# Mutating an antibody against RecX, residue by residue

The target is the regulatory protein RecX from Actinomycetota: MSDDAYEAALRALHHRDRTELEIEEQLRARGFSDDDCSRALETLRRTGLVDDERFARSRASSLSERGAGNTLIRARLAEAGVASDLVDGALDAVEEEVARARRIVERRGASPKTARYLYGKGFSDEAIRTVIAEDDSGELG

The starting binder is an antibody Fv with a heavy chain (HC) and a light chain (LC): VH: QVQLQQSRAELARPGASVKMSCKASGYLFTLLNMQWVKQRPGQALEWIGYINPRSGKTKNNQKFKDKATLTADKSSSTAYMQLSSLTSDDSAVYYCARSRGYFDYWGQGTTLTVSS VL: DIVLTQSPAILSVTPGDSVSLSCRASQSVSGELHWYQQRSHESPRLLITYALFPASGIPSRFSGNGSGTDFTLNINSVETEDFGMYFCQQILRYPLTFGGGTKLEIK

Structure prediction before any mutation:
């Protein structure tokens, strides 16, 4: 019974890293009991095959590199079931949102189109206003 | 199915303390933070704080720092909130809620009445 | 603290009407705003996450929009089970805060 739950969890991990909550939800959907899920997750956690802190840092870094703002990163980590303190820690480890937004404006130009792009990528209103305003003031120079 | 079962209504006198409970079932208790919320009749919901059941780490709204103490018992899958130095302002319904940031499942509430 | 101001405080409608409920934040919460329903004598129920996404099991007549400081919950063709209180919540900054609510009542 617990060996079956552990094997099911390993199959879920074949495709990508997952959180403890994602694994628990899959095991419960397959009909495994609380005890089976708990034992499988304890083994996976102890061996490092599942690690929510690692998941959060890796996912935040990957999303950040693909141009996601902090709101989108938080939403994706929340969907995966990452605890809020681990989300905060993962965001503290990535480059400041304003700096990431600034590089995008440097590549794309400070325009309403770029502001809409940043908004769609989940950047905060504060970061967007800051980087657009900075570029306007640079003309005076 | 996820359920949060809260303890029975409480009647207390000013100056006393009460400890209410929130028992989780249908998911592994240690995986998500447990939130606590206060609602007085006809008023908005107020966030009290949360506990991480695995670590025991808490974060409290500063307004409730000296009022509410949050604990958890992993073995019984139960979160607790103790309210101290009760006054009539503490009369309210208190909810526990599981969170993924947003509060996806709520307990049924525990009514506390503080009367002299 | 971020203050969420909901309007109107009371909204009286006939079943079948379509309505919009407003939530305004005192400072930007980006998209970290959630909506809850609370029927009379019940606990709150999650409706909409991150301003936009219906929670599991929520009927399609509920939708949300907005960002930054101005958010709207829409109920298309109100049904009798929809009467009750509606609250917005921000989770961007501690302390977490809720709006004062909009009461949806039968006309």
């Amino acid at each position: 019974m617990s060996d079956d739950a552990y094997e099911a969890a390993l199959r879920a991990l074949h495709h990508r890293d997952r959180t403890e909550l994602e694994i628990e939800e899959q095991l419960r959907a397959r009909g495994f009991s609380d005890d089976d899920c708990s034992r499988a997750l304890e083994t996976l956690r102890r061996t490092g095959l599942v690690d929510d802190e690692r998941f959060a840092r890796s996912r935040a870094s990957s999303l950040s590199e693909r141009g996601a703002g902090n709101t989108l990163i938080r939403a994706r980590l929340a969907e995966a079931g990452v605890a809020s303190d681990l989300v905060d820690g993962a965001l503290d480890a990535v480059e400041e949102e304003v700096a990431r937004a600034r590089r995008i404006v440097e590549r794309r130009g400070a325009s309403p189109k770029t502001a809409r792009y940043l908004y769609g990528k989940g950047f905060s209103d504060e970061a967007i206003r800051t980087v657009i305003a900075e570029d306007d003031s640079g003309e005076l120079g | 199915q996820v359920q949060l079962q809260q303890s029975r209504a409480e009647l207390a006198r000013p100056g006393a303390s009460v400890k209410m409970s929130c028992k989780a079932s249908g998911y592994l208790f240690t995986l998500l933070n447990m939130q606590w919320v206060k609602q007085r009749p006809g008023q908005a919901l107020e966030w009290i704080g949360y506990i991480n059941p695995r670590s025991g780490k808490t974060k409290n709204n500063q307004k409730f720092k000296d009022k509410a103490t949050l604990t958890a018992d992993k073995s019984s899958s139960t979160a607790y909130m103790q309210l101290s130095s009760l006054t009539s302002d503490d009369s309210a319904v208190y909810y526990c809620a599981r969170s993924r940031g947003y509060f996806d499942y709520w307990g049924q509430g525990t009514t506390l009445t503080v009367s002299s | 603290d971020i203050v969420l101001t909901q309007s109107p405080a009371i909204l009286s409608v006939t079943p079948g009407d379509s309505v919009s409920l407003s939530c305004r934040a005192s400072q930007s919460v980006s998209g970290e705003l959630h909506w809850y329903q609370q029927r009379s004598h019940e606990s709150p129920r999650l409706l909409i996450t991150y301003a936009l996404f219906p929670a599991s099991g929520i009927p399609s007549r509920f939708s949300g929009n907005g960002s930054g400081t101005d958010f709207t919950l829409n109920i298309n063709s109100v049904e009798t089970e929809d009467f009750g209180m509606y609250f917005c919540q921000q989770i961007l900054r501690y302390p977490l805060t809720f709006g004062g609510g909009t009461k949806l009542e039968i006309k």

Binder residues carry an HC or LC label, and unlabelled residues belong to RecX. Numbering is sequential along each chain, not by an antibody scheme. All structures and binding effects here are model predictions, so experiments might tell a different story.

The site is mostly helical and rich in charged side chains. In the starting complex, CDR-H1 lies against E20, L21 and E24 and reaches D34, C37 and S38. HC R54 forms a salt bridge with E20, and HC R100 with E25. On the light chain side, LC Y50 rests on A75 and A78, LC E32 pairs with R74, and LC S28 and LC R93 meet D125 and E126, respectively.

## CDR-H1 and the helix around E24

HC L31Y puts a tyrosine in place of a leucine that nestles against E20, L21 and E24. By the model, this mutant is less likely to bind than the starting design. The tyrosine keeps E20 and L21 but loses E24, perhaps because a long, flat ring cannot follow the surface as a branched side chain does. The leucine stays.

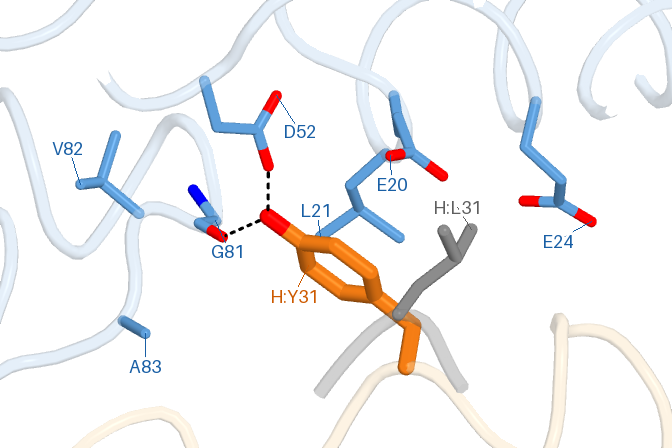
HC L31Y, with the old side chain in gray, the new one in orange, and target residues including E20, L21 and E24 in blue. In every panel, a dashed line is a polar contact in that particular model; only those that persist from model to model count as bonds in the text.

HC L31N swaps the same leucine for a polar residue of similar size. The model rates it far less likely to bind, and it is dropped. Asparagine only grazes E20, L21, E24 and L41. Size alone is apparently not enough: L21 and the carbon stems of the glutamates offer a greasy surface that an amide would suit poorly.

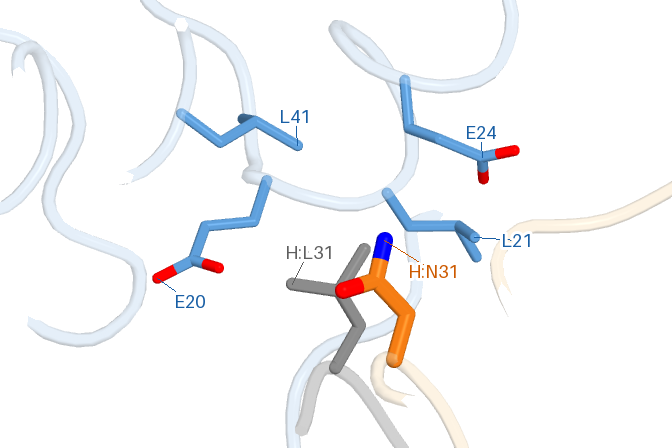
HC L31N beside target residues E20, L21, E24 and L41.

HC L28S shortens a nearby leucine that lies across E24, D34, C37 and S38. Binding becomes less likely in the model, so this leucine also stays. Serine touches E24 and hydrogen bonds to it through the backbone, but it seems too short to reach the rest of the patch.

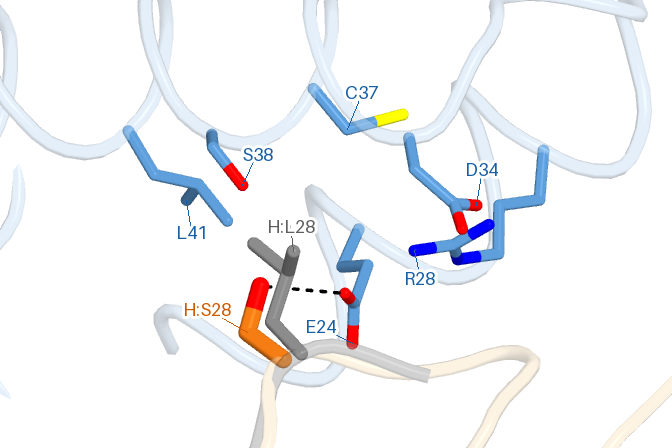
HC L28S with target residues including E24, D34, C37 and S38.

HC Y27R places a positive charge where tyrosine makes only faint contact with E24 and R28. The mutant is predicted to be less likely to bind and is not kept. Arginine brushes E24 and D34 without forming a salt bridge. Such light contacts do not explain the decline.

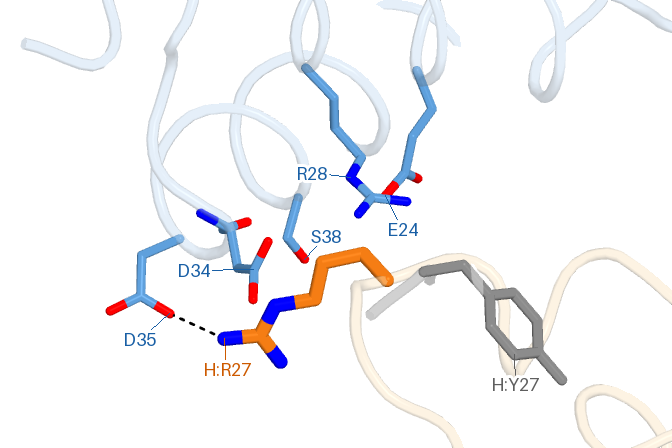
HC Y27R near target residues E24, R28, D34, D35 and S38.

HC L31H tries histidine in place of the leucine that covers E20, L21 and E24. The result is far less likely to bind, by the model, and the starting design remains the best so far. Only the packing against E24 survives. Like asparagine, histidine is polar and gives up close contact with L21, which may be why both cost more than tyrosine.

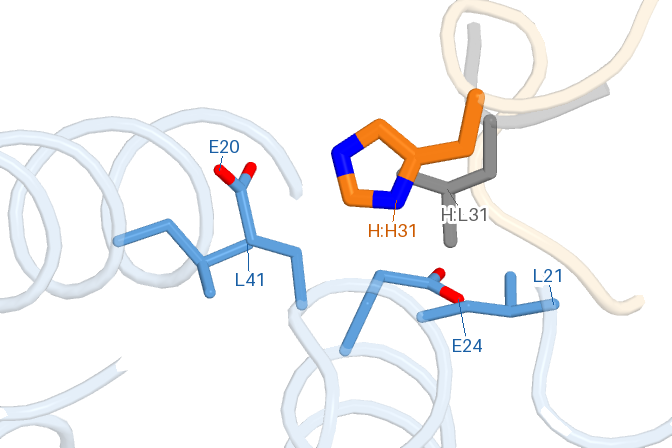
HC L31H with target residues E20, L21, E24 and L41, the old binder overlaid on the new pose.

## CDR-H3 between E25 and E79

HC R100G removes an arginine that forms a salt bridge with E25 and a hydrogen bond to the backbone of E79. The model finds this mutant less likely to bind, so the arginine is retained. Glycine merely skims V82, A83 and S84. HC Y102 now leans on A78, but that apparently cannot replace the lost polar bonds.

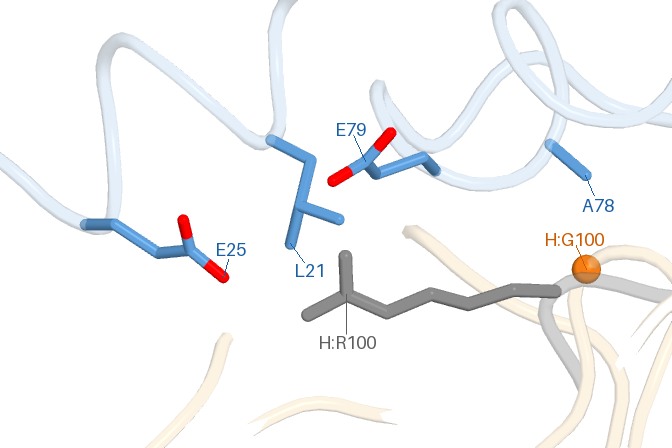
HC R100G with target residues L21, E25, A78 and E79.

## CDR-H1 across E24, D34 and S38

HC L28N gives an amide to the position where leucine spans E24, D34, C37 and S38. It comes out less likely to bind in the model and is set aside. Asparagine, like serine, holds on to E24 alone. Since it is nearly as large as leucine, hydrophobic character probably matters as well as reach.

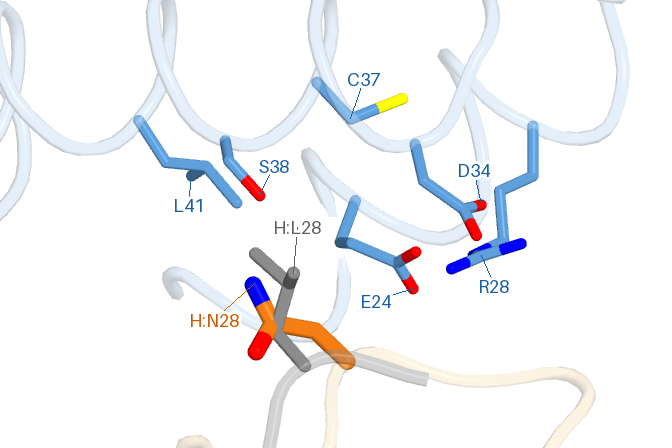
HC L28N among target residues including E24, D34, C37 and S38.

HC L28Y exchanges that leucine for a large aromatic residue with a hydroxyl tip. By the model, binding is far less likely, and the mutation is discarded. Tyrosine leaves the leucine's partners and settles against L41, suggesting that it does not fit the original spot.

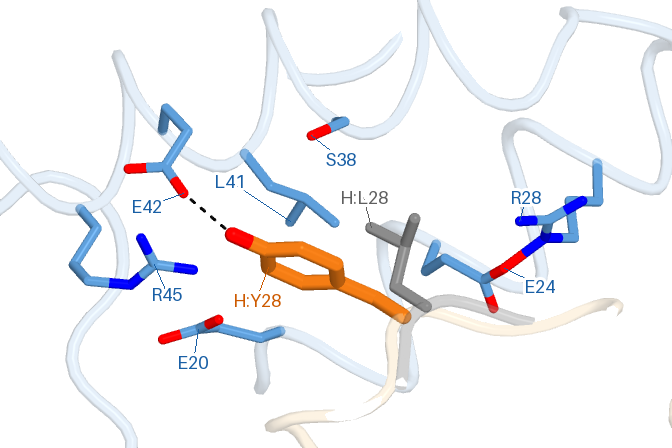
HC L28Y with target residues including E24, S38, L41 and R45.

HC L28F replaces the same leucine with the ring alone, without the hydroxyl. The model judges it less likely to bind than the best design so far. Phenylalanine contacts E24, R28, D34, C37 and L41, and its backbone hydrogen bonds to E24, though S38 is lost. This broad footprint does not readily explain the result. Leucine may simply have the better shape, and it stays.

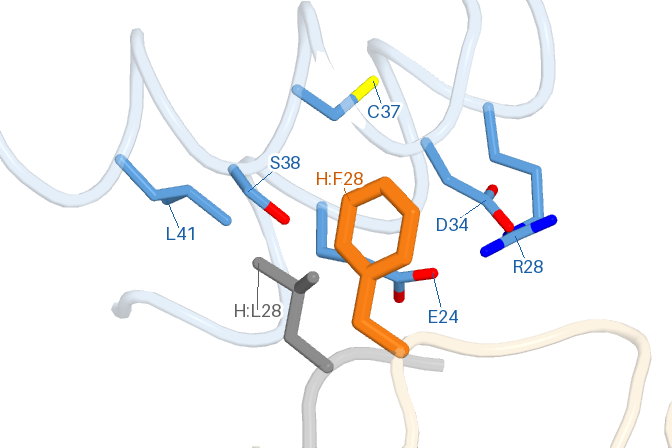
HC L28F with target residues E24, R28, D34, C37, S38 and L41.

## The light chain along T71 to A78

LC G31I adds a branched side chain in CDR-L1, where glycine sits in slight contact with T71. This mutant is far less likely to bind, according to the model, and goes no further. Isoleucine engages T71 no better, and LC Y50 loses its packing against A78. The added bulk or reduced backbone freedom may disturb how the neighbouring loops sit.

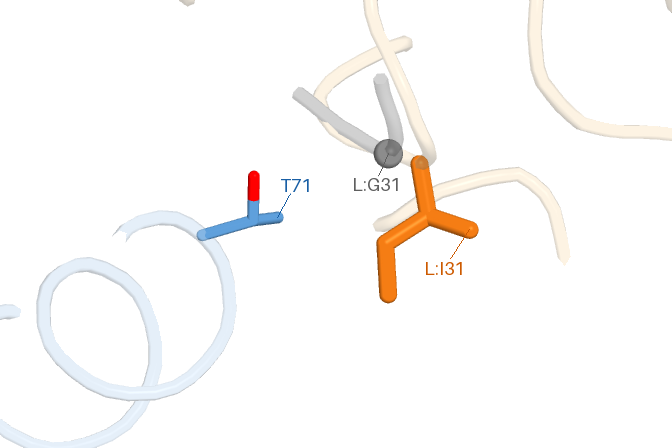
LC G31I next to target residue T71.

LC F53Y adds a hydroxyl to a CDR-L2 phenylalanine that has no consistent contact with RecX. The model rates the mutant more likely to bind, making it the best design so far and the base for what follows. Tyrosine lies against L72 and A75, while HC R100 gains packing against A78. Covering these hydrophobic side chains is a plausible source of the benefit, although the hydroxyl has no evident hydrogen bond partner on the target.

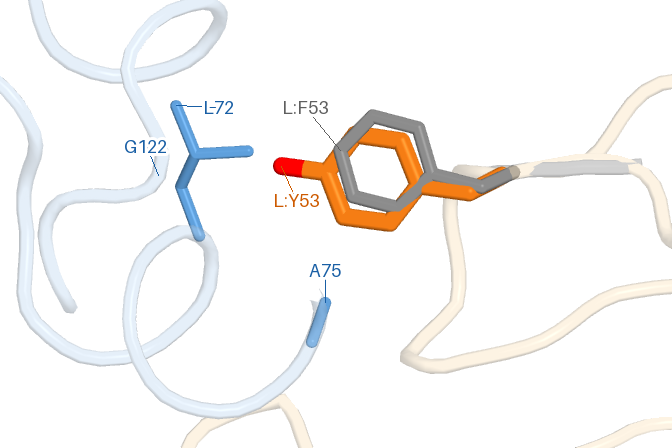
LC F53Y with target residues L72, A75 and G122, the old binder overlaid on the new pose.

LC G31S puts a small polar residue in place of the glycine that brushes T71. It is about as likely to bind as the best design so far, by the model, so glycine is kept. Serine touches T71 and hydrogen bonds to it. The position seems to tolerate a small side chain, but the new bond may only repay the cost of displacing water.

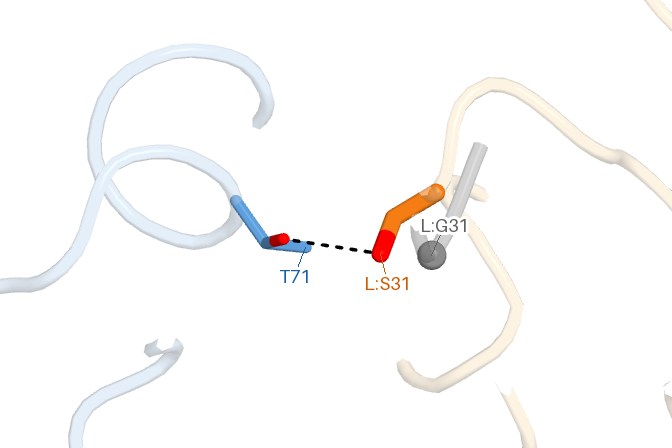
LC G31S next to target residue T71.

## CDR-H3 and CDR-H2

HC R100Y substitutes an aromatic ring for the arginine, which now pairs with E25, rests on A78 and E79, and bonds to the E79 backbone. Predicted binding is less likely, and arginine stays. Tyrosine contacts L21, A78 and G81 and makes a backbone-to-backbone hydrogen bond with S84.

The effects spread: HC L31 gains L41 and HC Y102 gains A78, while HC L32 loses L21 and LC S67 loses its packing against D125. LC E32 also ends up near the like-charged D88. As with glycine, the E25 salt bridge and the E79 hydrogen bond are gone, which is the likeliest shared cause.

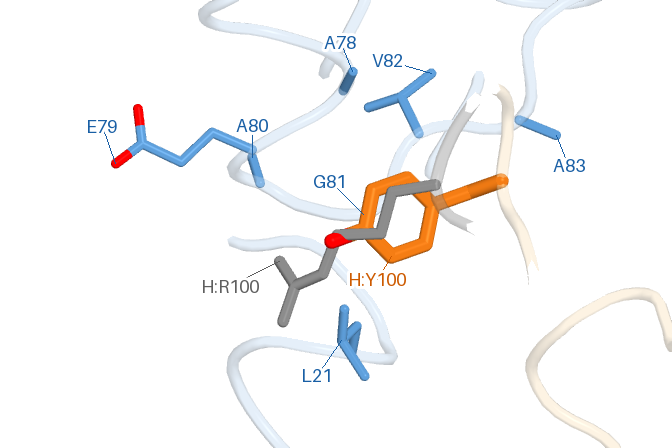
HC R100Y with target residues including L21, A78, E79 and G81.

HC N52E introduces a negative charge in CDR-H2, at an asparagine with no lasting target contact. This mutant is more likely to bind, by the model, and the mutation joins LC F53Y in the best design so far. Glutamate has no stable partner on RecX either, so the contacts do not explain the gain. An indirect effect on the loop's shape is one possibility.

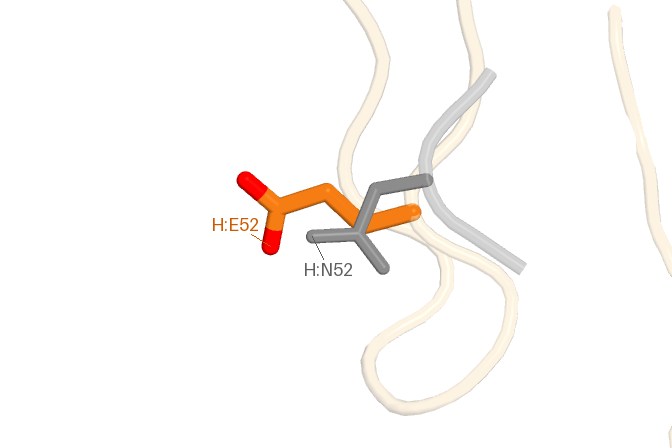
HC N52E, with no target residue close enough to be drawn.

## CDR-L1 at R74

LC E32H replaces a glutamate that lies against R74 and forms a salt bridge with it. In the model the mutant is less likely to bind, so glutamate remains. Histidine still touches R74, and HC Y102 picks up A78, but the salt bridge disappears. The negative charge appears to matter beyond simple contact.

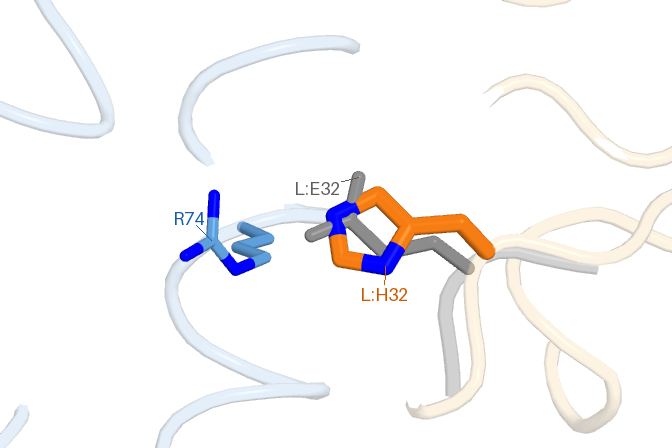
LC E32H beside target residue R74.

## The whole interface

The best design overall carries HC N52E + LC F53Y, and the model finds it far more likely to bind than the start. Its sequence is: VH: QVQLQQSRAELARPGASVKMSCKASGYLFTLLNMQWVKQRPGQALEWIGYIEPRSGKTKNNQKFKDKATLTADKSSSTAYMQLSSLTSDDSAVYYCARSRGYFDYWGQGTTLTVSS VL: DIVLTQSPAILSVTPGDSVSLSCRASQSVSGELHWYQQRSHESPRLLITYALYPASGIPSRFSGNGSGTDFTLNINSVETEDFGMYFCQQILRYPLTFGGGTKLEIK

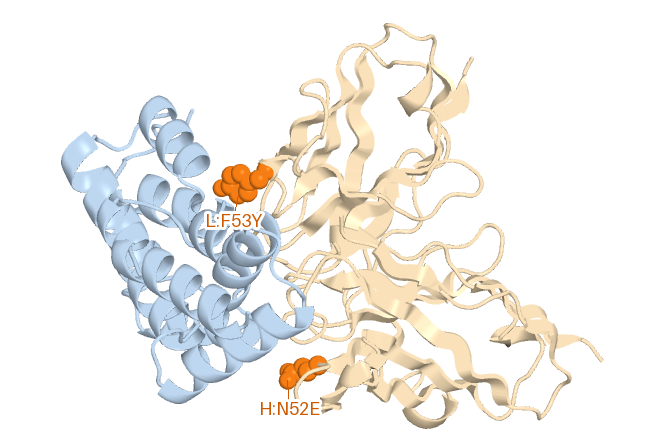
The final complex, with RecX in pale blue, the binder in pale orange, and the side chains of HC N52E + LC F53Y as orange spheres.

On the heavy chain, the predictions favor leucine at HC 28, against E24 and S38, and at HC 31, against E20, L21 and E24. Acidic as this surface is, leucine outperforms every polar or aromatic replacement tried. On the light chain, they favor tyrosine at LC 53 over L72 and A75, alongside the untested LC Y50, which covers T71, R74, A75 and A78.

They also favor matched charges, with arginine at HC 100 for E25 and glutamate at LC 32 for R74. Glutamate is preferred to asparagine at HC 52, for reasons that remain unclear. The changes to avoid, by the model, are polar residues or rings in place of the leucines at HC 28 and HC 31, a bulky branched side chain at LC 31, and trading either of those salt bridges for extra packing.